Side-chain changes in a minibinder against a DUF2250 domain-containing protein

An arginine on one helix of the target offered a binder two kinds of chemistry, a hydrocarbon stem and a positively charged tip. Beside it lay a patch of methionine, alanine and leucine, bordered by polar residues. The target was a DUF2250 domain-containing protein from unclassified candidate division Zixibacteria, and the starting design was a 77-residue minibinder. All structures and binding outcomes were computed, with no measurements behind them.

Target sequence: MKLKEKYILANCCQPAEDDLITGYYSHDNFIKVHRSDCPNLAKAETSRLVSLDWPDIIQNDEFIPGDDYSSLDEIDFDILAHHYRMGIDYSLAVAALLNLDDKTVFERHRKLRQMSLLERVEPVMVQYRKNIVKNKWIKHRNHTYYDLTDKGRDYLKYHDHNS

Starting design: NDEEEWKEFKEAIRSIIRAYINNPDYLKRALLVVREMLFSTDNEEIKNTIRRIYRILIKYGGDREEAYRKLKEVLDQ

This is the structural model for those sequences.
Amino acid sequence: MKLKEKYILANCCQPAEDDLITGYYSHDNFIKVHRSDCPNLAKAETSRLVSLDWPDIIQNDEFIPGDDYSSLDEIDFDILAHHYRMGIDYSLAVAALLNLDDKTVFERHRKLRQMSLLERVEPVMVQYRKNIVKNKWIKHRNHTYYDLTDKGRDYLKYHDHNS
Amino acid sequence: NDEEEWKEFKEAIRSIIRAYINNPDYLKRALLVVREMLFSTDNEEIKNTIRRIYRILIKYGGDREEAYRKLKEVLDQ
Repeated sequence: MKLKEKYILANCCQPAEDDLITGYYSHDNFIKVHRSDCPNLAKAETSRLVSLDWPDIIQNDEFIPGDDYSSLDEIDFDILAHHYRMGIDYSLAVAALLNLDDKTVFERHRKLRQMSLLERVEPVMVQYRKNIVKNKWIKHRNHTYYDLTDKGRDYLKYHDHNS
Repeated sequence: NDEEEWKEFKEAIRSIIRAYINNPDYLKRALLVVREMLFSTDNEEIKNTIRRIYRILIKYGGDREEAYRKLKEVLDQ
């Protein structure tokens, strides 16, 4: 059984295909897959728990993107690649790092979210990034944060392989 | 003092690159440090160099040999 890249089986409970599963969103942007009855989930921060089902997390090797794929350009894929490597981030940081206009990135983040290639994430998911940049990580609650979805990962990988 | 800031910048980048080349699990840490450095400087020429390094790591980070070759070109090795 091969999981999509974002998911890693937890070692503590070794979930099997017929088990009910729950995910834990880790600090390194992986989702650890646990049995839903795993005792370690009782200790977990509830805001990091993610509802999972096996068909949604198993890798399909024959992926073909939907018709909406043709609406994506290189700016869109650069933003998806940023989230693939960097994980959760906000529009102004993406714009600064990719040397893109702020308005362009705001519009593209909205577009990519509407296409389900990115998703908005709650600020609590980013609090463990702590003050990596001293005195510059001060306005988390003033930013909208995005993370790459499984669909977004599939579209990006397809683009990288077929372009 | 721009020359001192450039010296400190290059030392930091070389340290991060060395860690990443020695252990690919450090790619994410390298990206986070590069991001931190971009927001820590007001020097536009250093910012532009940081953005080039960032694009190399995003694009070539899965291939450490190719990434290293391109990073050396940016740092004038």

The binder met the site with its second and third helices. A script chose the changes, and each step was made on, and compared with, the best design so far, called the parent. Below, residues numbered 62 or lower are the binder's, and all higher numbers are the target's.

Step 1 made L31M/R35W in the second helix. L31 had rested on target R85 and M86, while R35 had lain against M86 and L97 and formed a salt bridge with D89, close to the like charge of R129. Predicted binding went down sharply, and the parent stayed. No reliable pose emerged. Losing the salt bridge or adding a bulky ring could have been responsible, but the two changes were not separated.

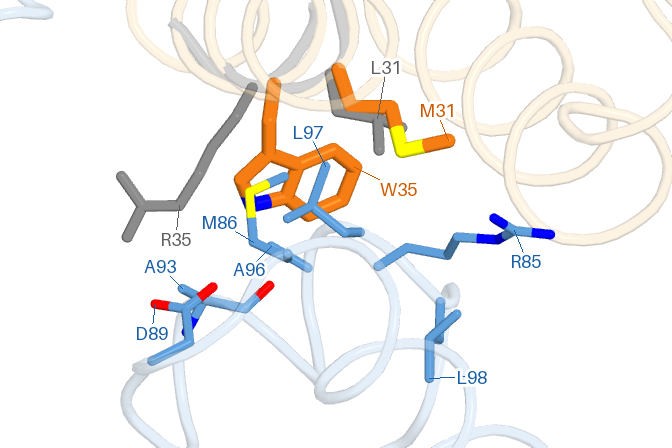
L31M/R35W is laid onto the parent's pose near target R85, M86, D89 and L97, with old side chains gray, new ones orange and target residues blue. These views use one predicted model apiece and draw its polar contacts as dashes; the discussion ignores those that don't recur across predictions.

Step 2, R35H/G62K, replaced the same arginine and a loop glycine that had grazed target R85. The pair seemed highly unfavorable to modelled binding and was dropped. The variant could not be placed with confidence. Histidine was probably too short and too weakly charged to pair with D89, and lysine may have repelled R85.

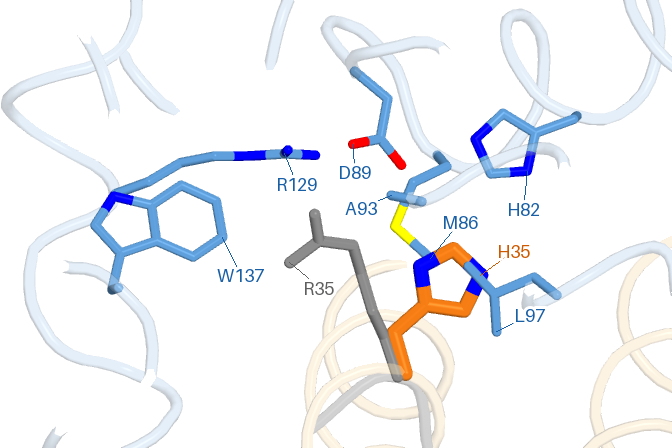
R35H is overlaid on the parent's pose beside target M86, D89, L97 and R129.

Step 3 combined I58L/G62D. In the third helix, I58 had touched target A81 and R85, with a backbone hydrogen bond to the latter, which G62 only brushed. Once both changes were in the sequence, predicted affinity was much higher, and this design became the parent. L58 kept the isoleucine's contacts, and D62 added a salt bridge with R85. That charge pair was the likeliest explanation, although a better fit of leucine in the helix may have contributed.

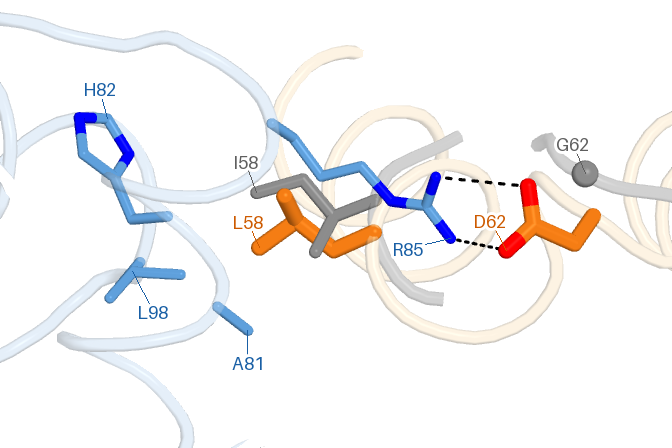
I58L/G62D is shown with target A81, H82, R85 and L98.

Step 4 introduced E36T in the second helix, where the glutamate had only skimmed target V133. The computed call was that binding stayed about flat, and the parent was retained. Threonine made no lasting contact, suggesting that neither side chain contributed much at this edge of the interface.

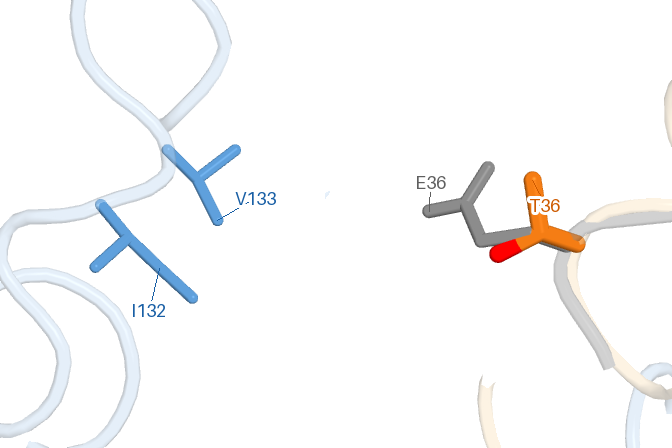
E36T is shown near target I132 and V133.

Step 5, F39L/Y54A, changed an aromatic residue in each contacting helix. F39 had covered target A93 and A96, and Y54 had hydrogen-bonded to H82 while nestling against H82, M86, L97 and L98. Predicted binding fell steeply, so the pair was discarded. No dependable pose was found. Removing both rings presumably left much of the nonpolar patch uncovered, though their shares of the loss were unknown.

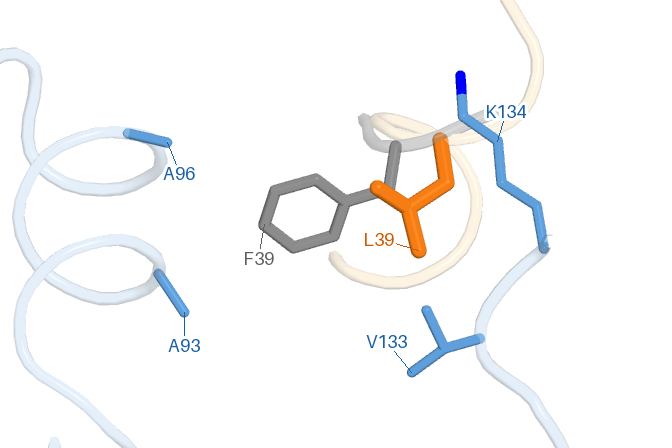
F39L is laid onto the parent's pose near target A93 and A96.

Step 6 made L38A/R51L. L38, in the second helix, had sat on target A96 and L97, while R51, in the third, had touched N99 and hydrogen-bonded to the A96 backbone. These changes appeared strongly unfavorable to computed binding and were not kept. A38 made no steady contact, L51 settled on A96 and L97, and the binder shifted. It gained some contacts, including F39 on target L97, but L27 left target R85, and Y54 lost its bond to H82 and its packing on L98. The binder may have moved to fill the space vacated by L38, at the expense of its other anchors.

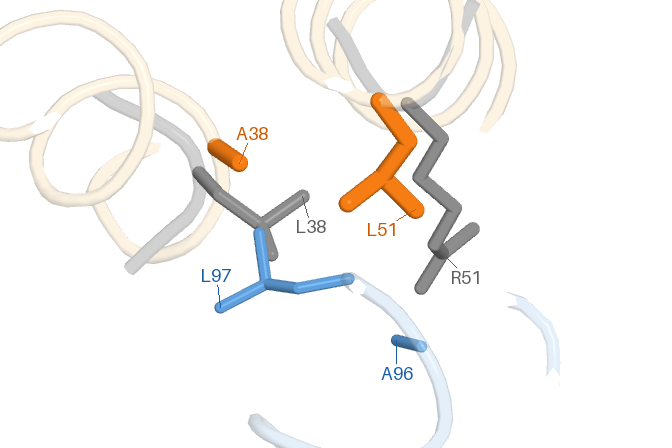
L38A/R51L is shown with target A96 and L97, the old binder laid onto the new pose.

Step 7 tested F39A alone, removing the ring that had covered target A93 and A96. With alanine in place, expected affinity was lower, and the parent stood. A39 had no stable contact with the target, probably because a methyl group could not reach two side chains as short as itself.

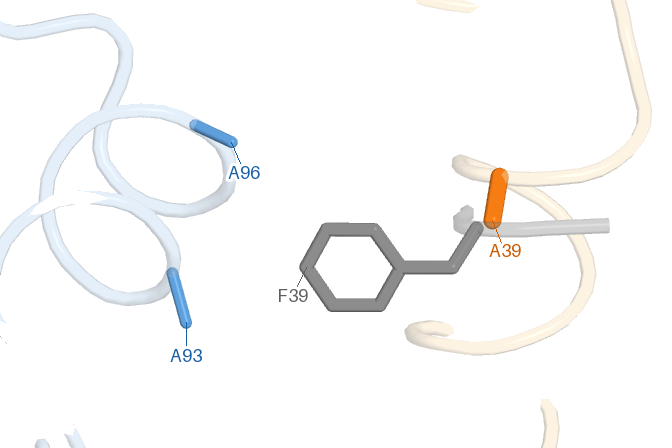
F39A is shown opposite target A93 and A96.

Step 8 placed R55V/L58Q in the third helix. In the parent, R55 had formed a salt bridge with target D78, leaned on L98 and hydrogen-bonded to its backbone, while L58 had lain against A81 and R85. The prediction put binding far down, and neither change was carried forward. The pose was uncertain. Valine presumably could not replace the arginine's polar bonds, and glutamine brought an amide to a spot that had held only hydrocarbon side chains.

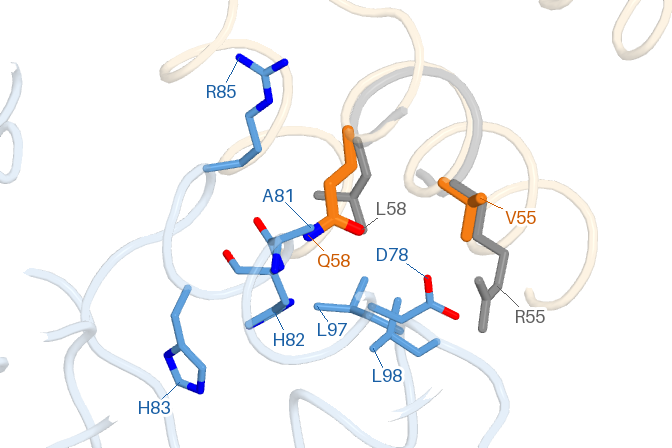
R55V/L58Q is superimposed on the parent's pose near target D78, A81, R85 and L98.

Step 9, F39N/Y54Q, exchanged the ring over target A93 and A96 and the ring beside H82 for amides. Modelled binding dropped heavily, leaving the parent in place. No convincing complex formed. Although glutamine could in principle hydrogen-bond as tyrosine had, neither amide was likely to supply a broad nonpolar face.

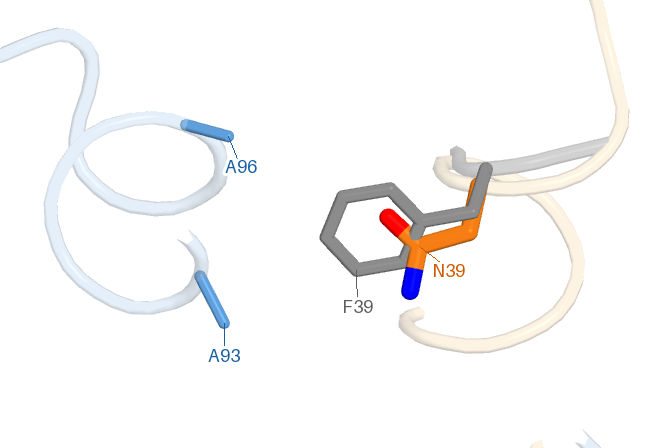
F39N is laid onto the parent's pose beside target A93 and A96.

Step 10 made L31K, at the leucine that had rested on target R85 and M86. Lysine seemed very unfavorable to predicted binding and was rejected. There was no trustworthy pose to inspect, but a positive charge so near R85, and partly buried against methionine, was a plausible cause.

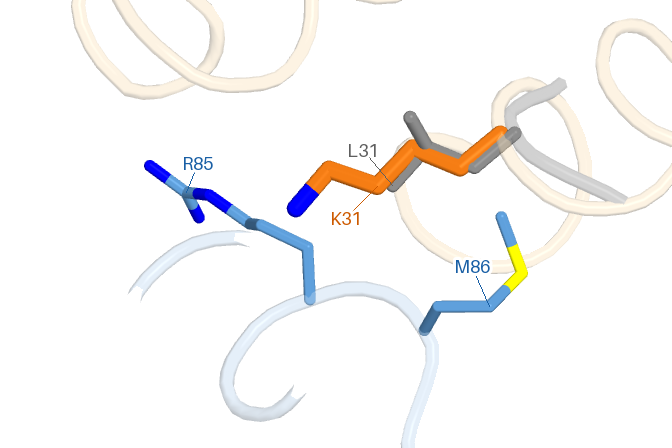
L31K is overlaid on the parent's pose with target R85 and M86.

Step 11, R55N, changed only the arginine that had linked target D78 and L98. Once asparagine was present, computed affinity was much lower, and the parent was kept. The binder found no well-defined placement. Like valine earlier, asparagine lacked both length and charge, suggesting that polarity alone was insufficient here.

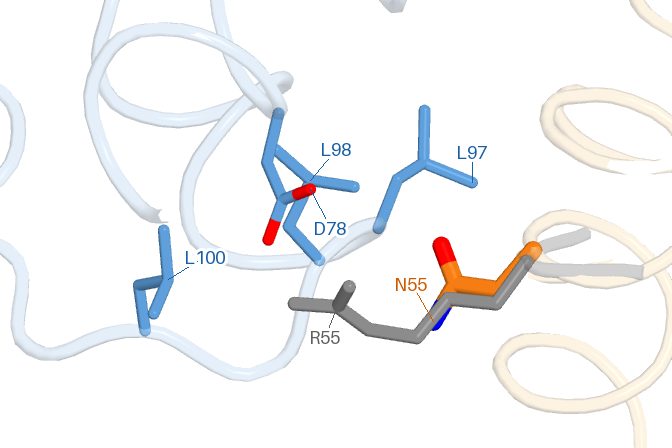
R55N is laid onto the parent's pose near target D78 and L98.

Step 12 put F39I at the position facing target A93 and A96. The call was a large fall in predicted binding, and phenylalanine stayed. No pose was assigned with confidence. A side chain branched close to the backbone may have suited the helix and the shallow surface poorly, but the contacts did not explain why isoleucine fared worse than alanine.

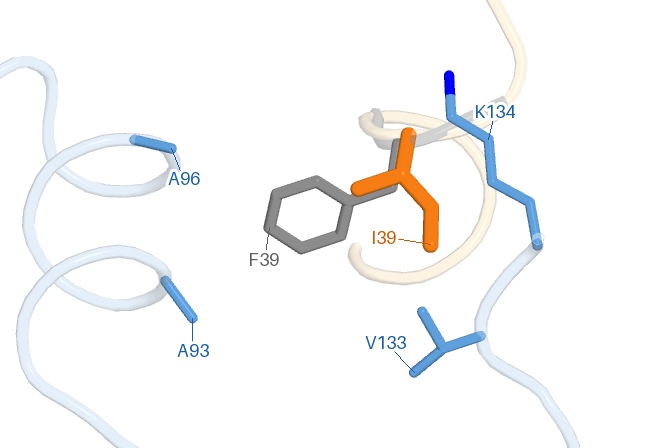
F39I is superimposed on the parent's pose near target A93, A96, V133 and K134.

Step 13 introduced E36W/G61W at two peripheral positions, where E36 had brushed target V133 and the loop residue G61 had brushed R85. Modelled binding went down, and the pair was set aside. W36 found no steady partner, whereas W61 lay against target Y84 and R85, and L58 lost its backbone hydrogen bond to R85. Replacing the flexible glycine may have disturbed the end of the helix, although neither tryptophan was tested alone.

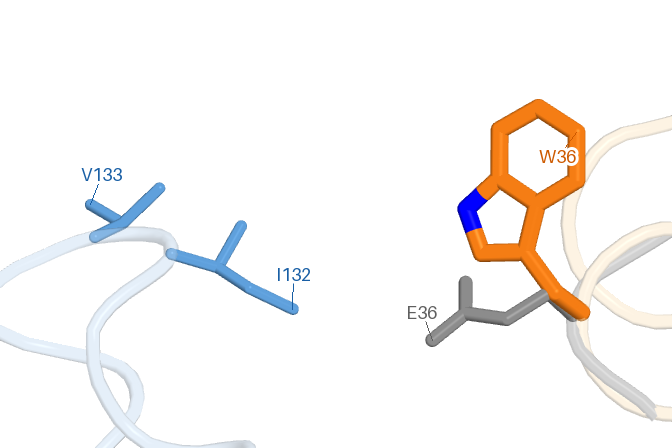
E36W is shown near target I132 and V133.

Step 14 made R51Q, where arginine had hydrogen-bonded to the backbone of target A96 and touched N99. The change appeared favorable to predicted binding, and the variant became the parent. Glutamine made the same contacts, so these did not explain the gain. Possibly a shorter, neutral side chain was less costly to hold still and withdraw from water.

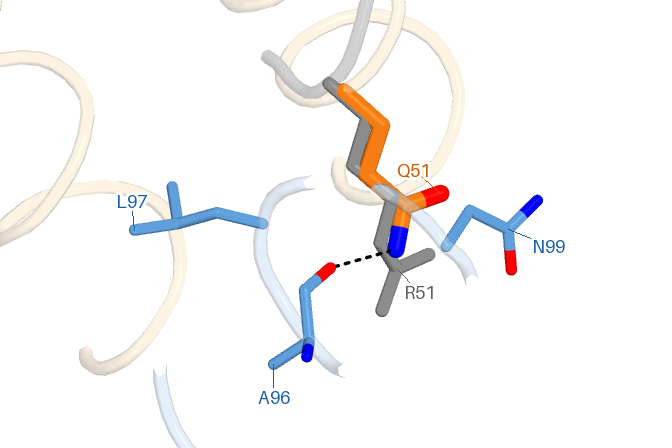
R51Q is shown with target A96, L97 and N99.

Step 15, D62W, replaced the loop aspartate that had paired with target R85. With tryptophan in the sequence, expected affinity was far lower, and aspartate was retained. W62 leaned on target Y84 and R85, but the pose shifted and binder K28 came away from M86. Extra nonpolar contact apparently could not make up for the salt bridge and the disturbed fit.

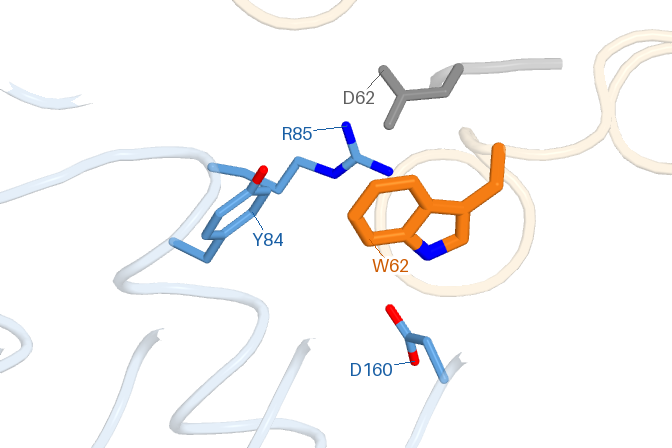
D62W is shown with target Y84, R85 and D160.

Step 16 made K59R in the third helix, at a lysine with no persistent target contact. The computed verdict was that binding was down, so lysine remained. R59 touched target E74 and formed salt bridges with E74 and D78, while Y54 lost its packing on M86 and R55 its packing on L98. The new arginine may have competed with R55 for D78 and loosened the central contacts.

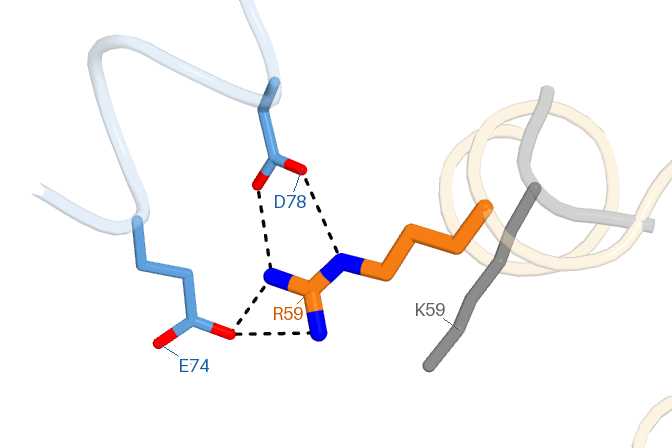
K59R is shown with target E74 and D78.

Step 17 combined L27V/Y54K. L27, in the second helix, had touched target R85, and Y54 had hydrogen-bonded to H82 amid M86, L97 and L98. Predicted binding declined greatly, and the parent was unchanged. No reliable pose was obtained. Lysine probably fitted these nonpolar surroundings badly, though the shorter valine could also have mattered.

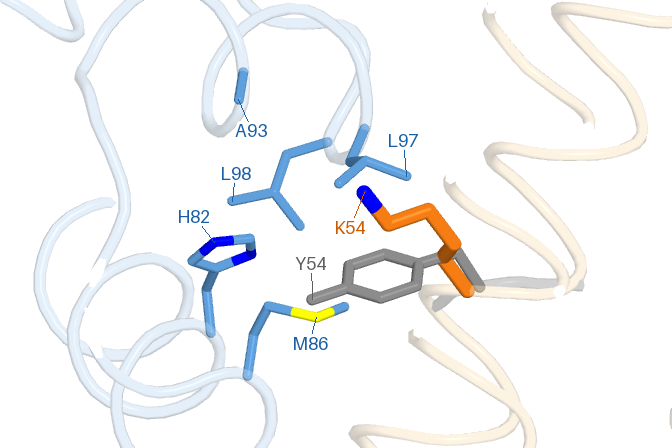
Y54K is laid onto the parent's pose among target H82, M86, L97 and L98.

The best design was therefore that of step 14, carrying R51Q/I58L/G62D. It had a confidently modelled interface and was predicted to bind far better than the starting design.

Final design: NDEEEWKEFKEAIRSIIRAYINNPDYLKRALLVVREMLFSTDNEEIKNTIQRIYRILLKYGDDREEAYRKLKEVLDQ

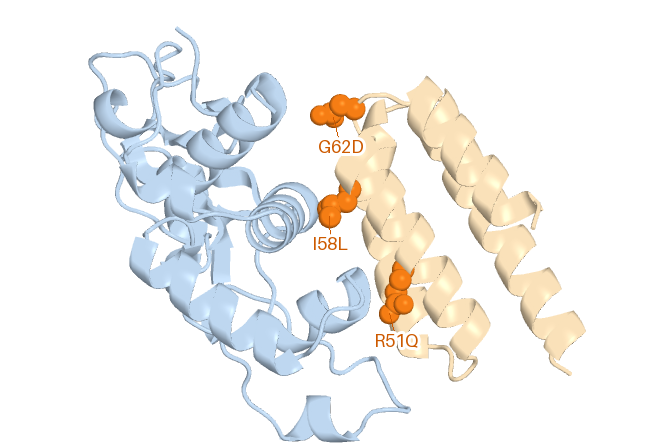
The whole final complex is shown with the target pale blue, the binder pale orange and the R51Q/I58L/G62D side chains as orange spheres.

Taken together, the predictions favored a nonpolar center bordered by matched charges. Binder leucines 27, 31 and 58 gathered around target R85, L38 covered A96 and L97, and phenylalanine was preferred at 39, over A93 and A96. Tyrosine at 54 combined packing with a hydrogen bond to target H82, although it was never changed alone. Around this center, the favored arrangement had aspartate at 62 for target R85, arginine at 55 for D78 and the L98 backbone, and glutamine at 51 for the A96 backbone. Arginine at 35, facing target D89, was supported only by paired changes.

The predictions argued against placing positive charge near target R85, shrinking the central side chains or making them polar, and putting tryptophan in the loop. Position 36 offered no evident gain. New contacts at the rim, even salt bridges, were not favored when they came with the loss of established ones.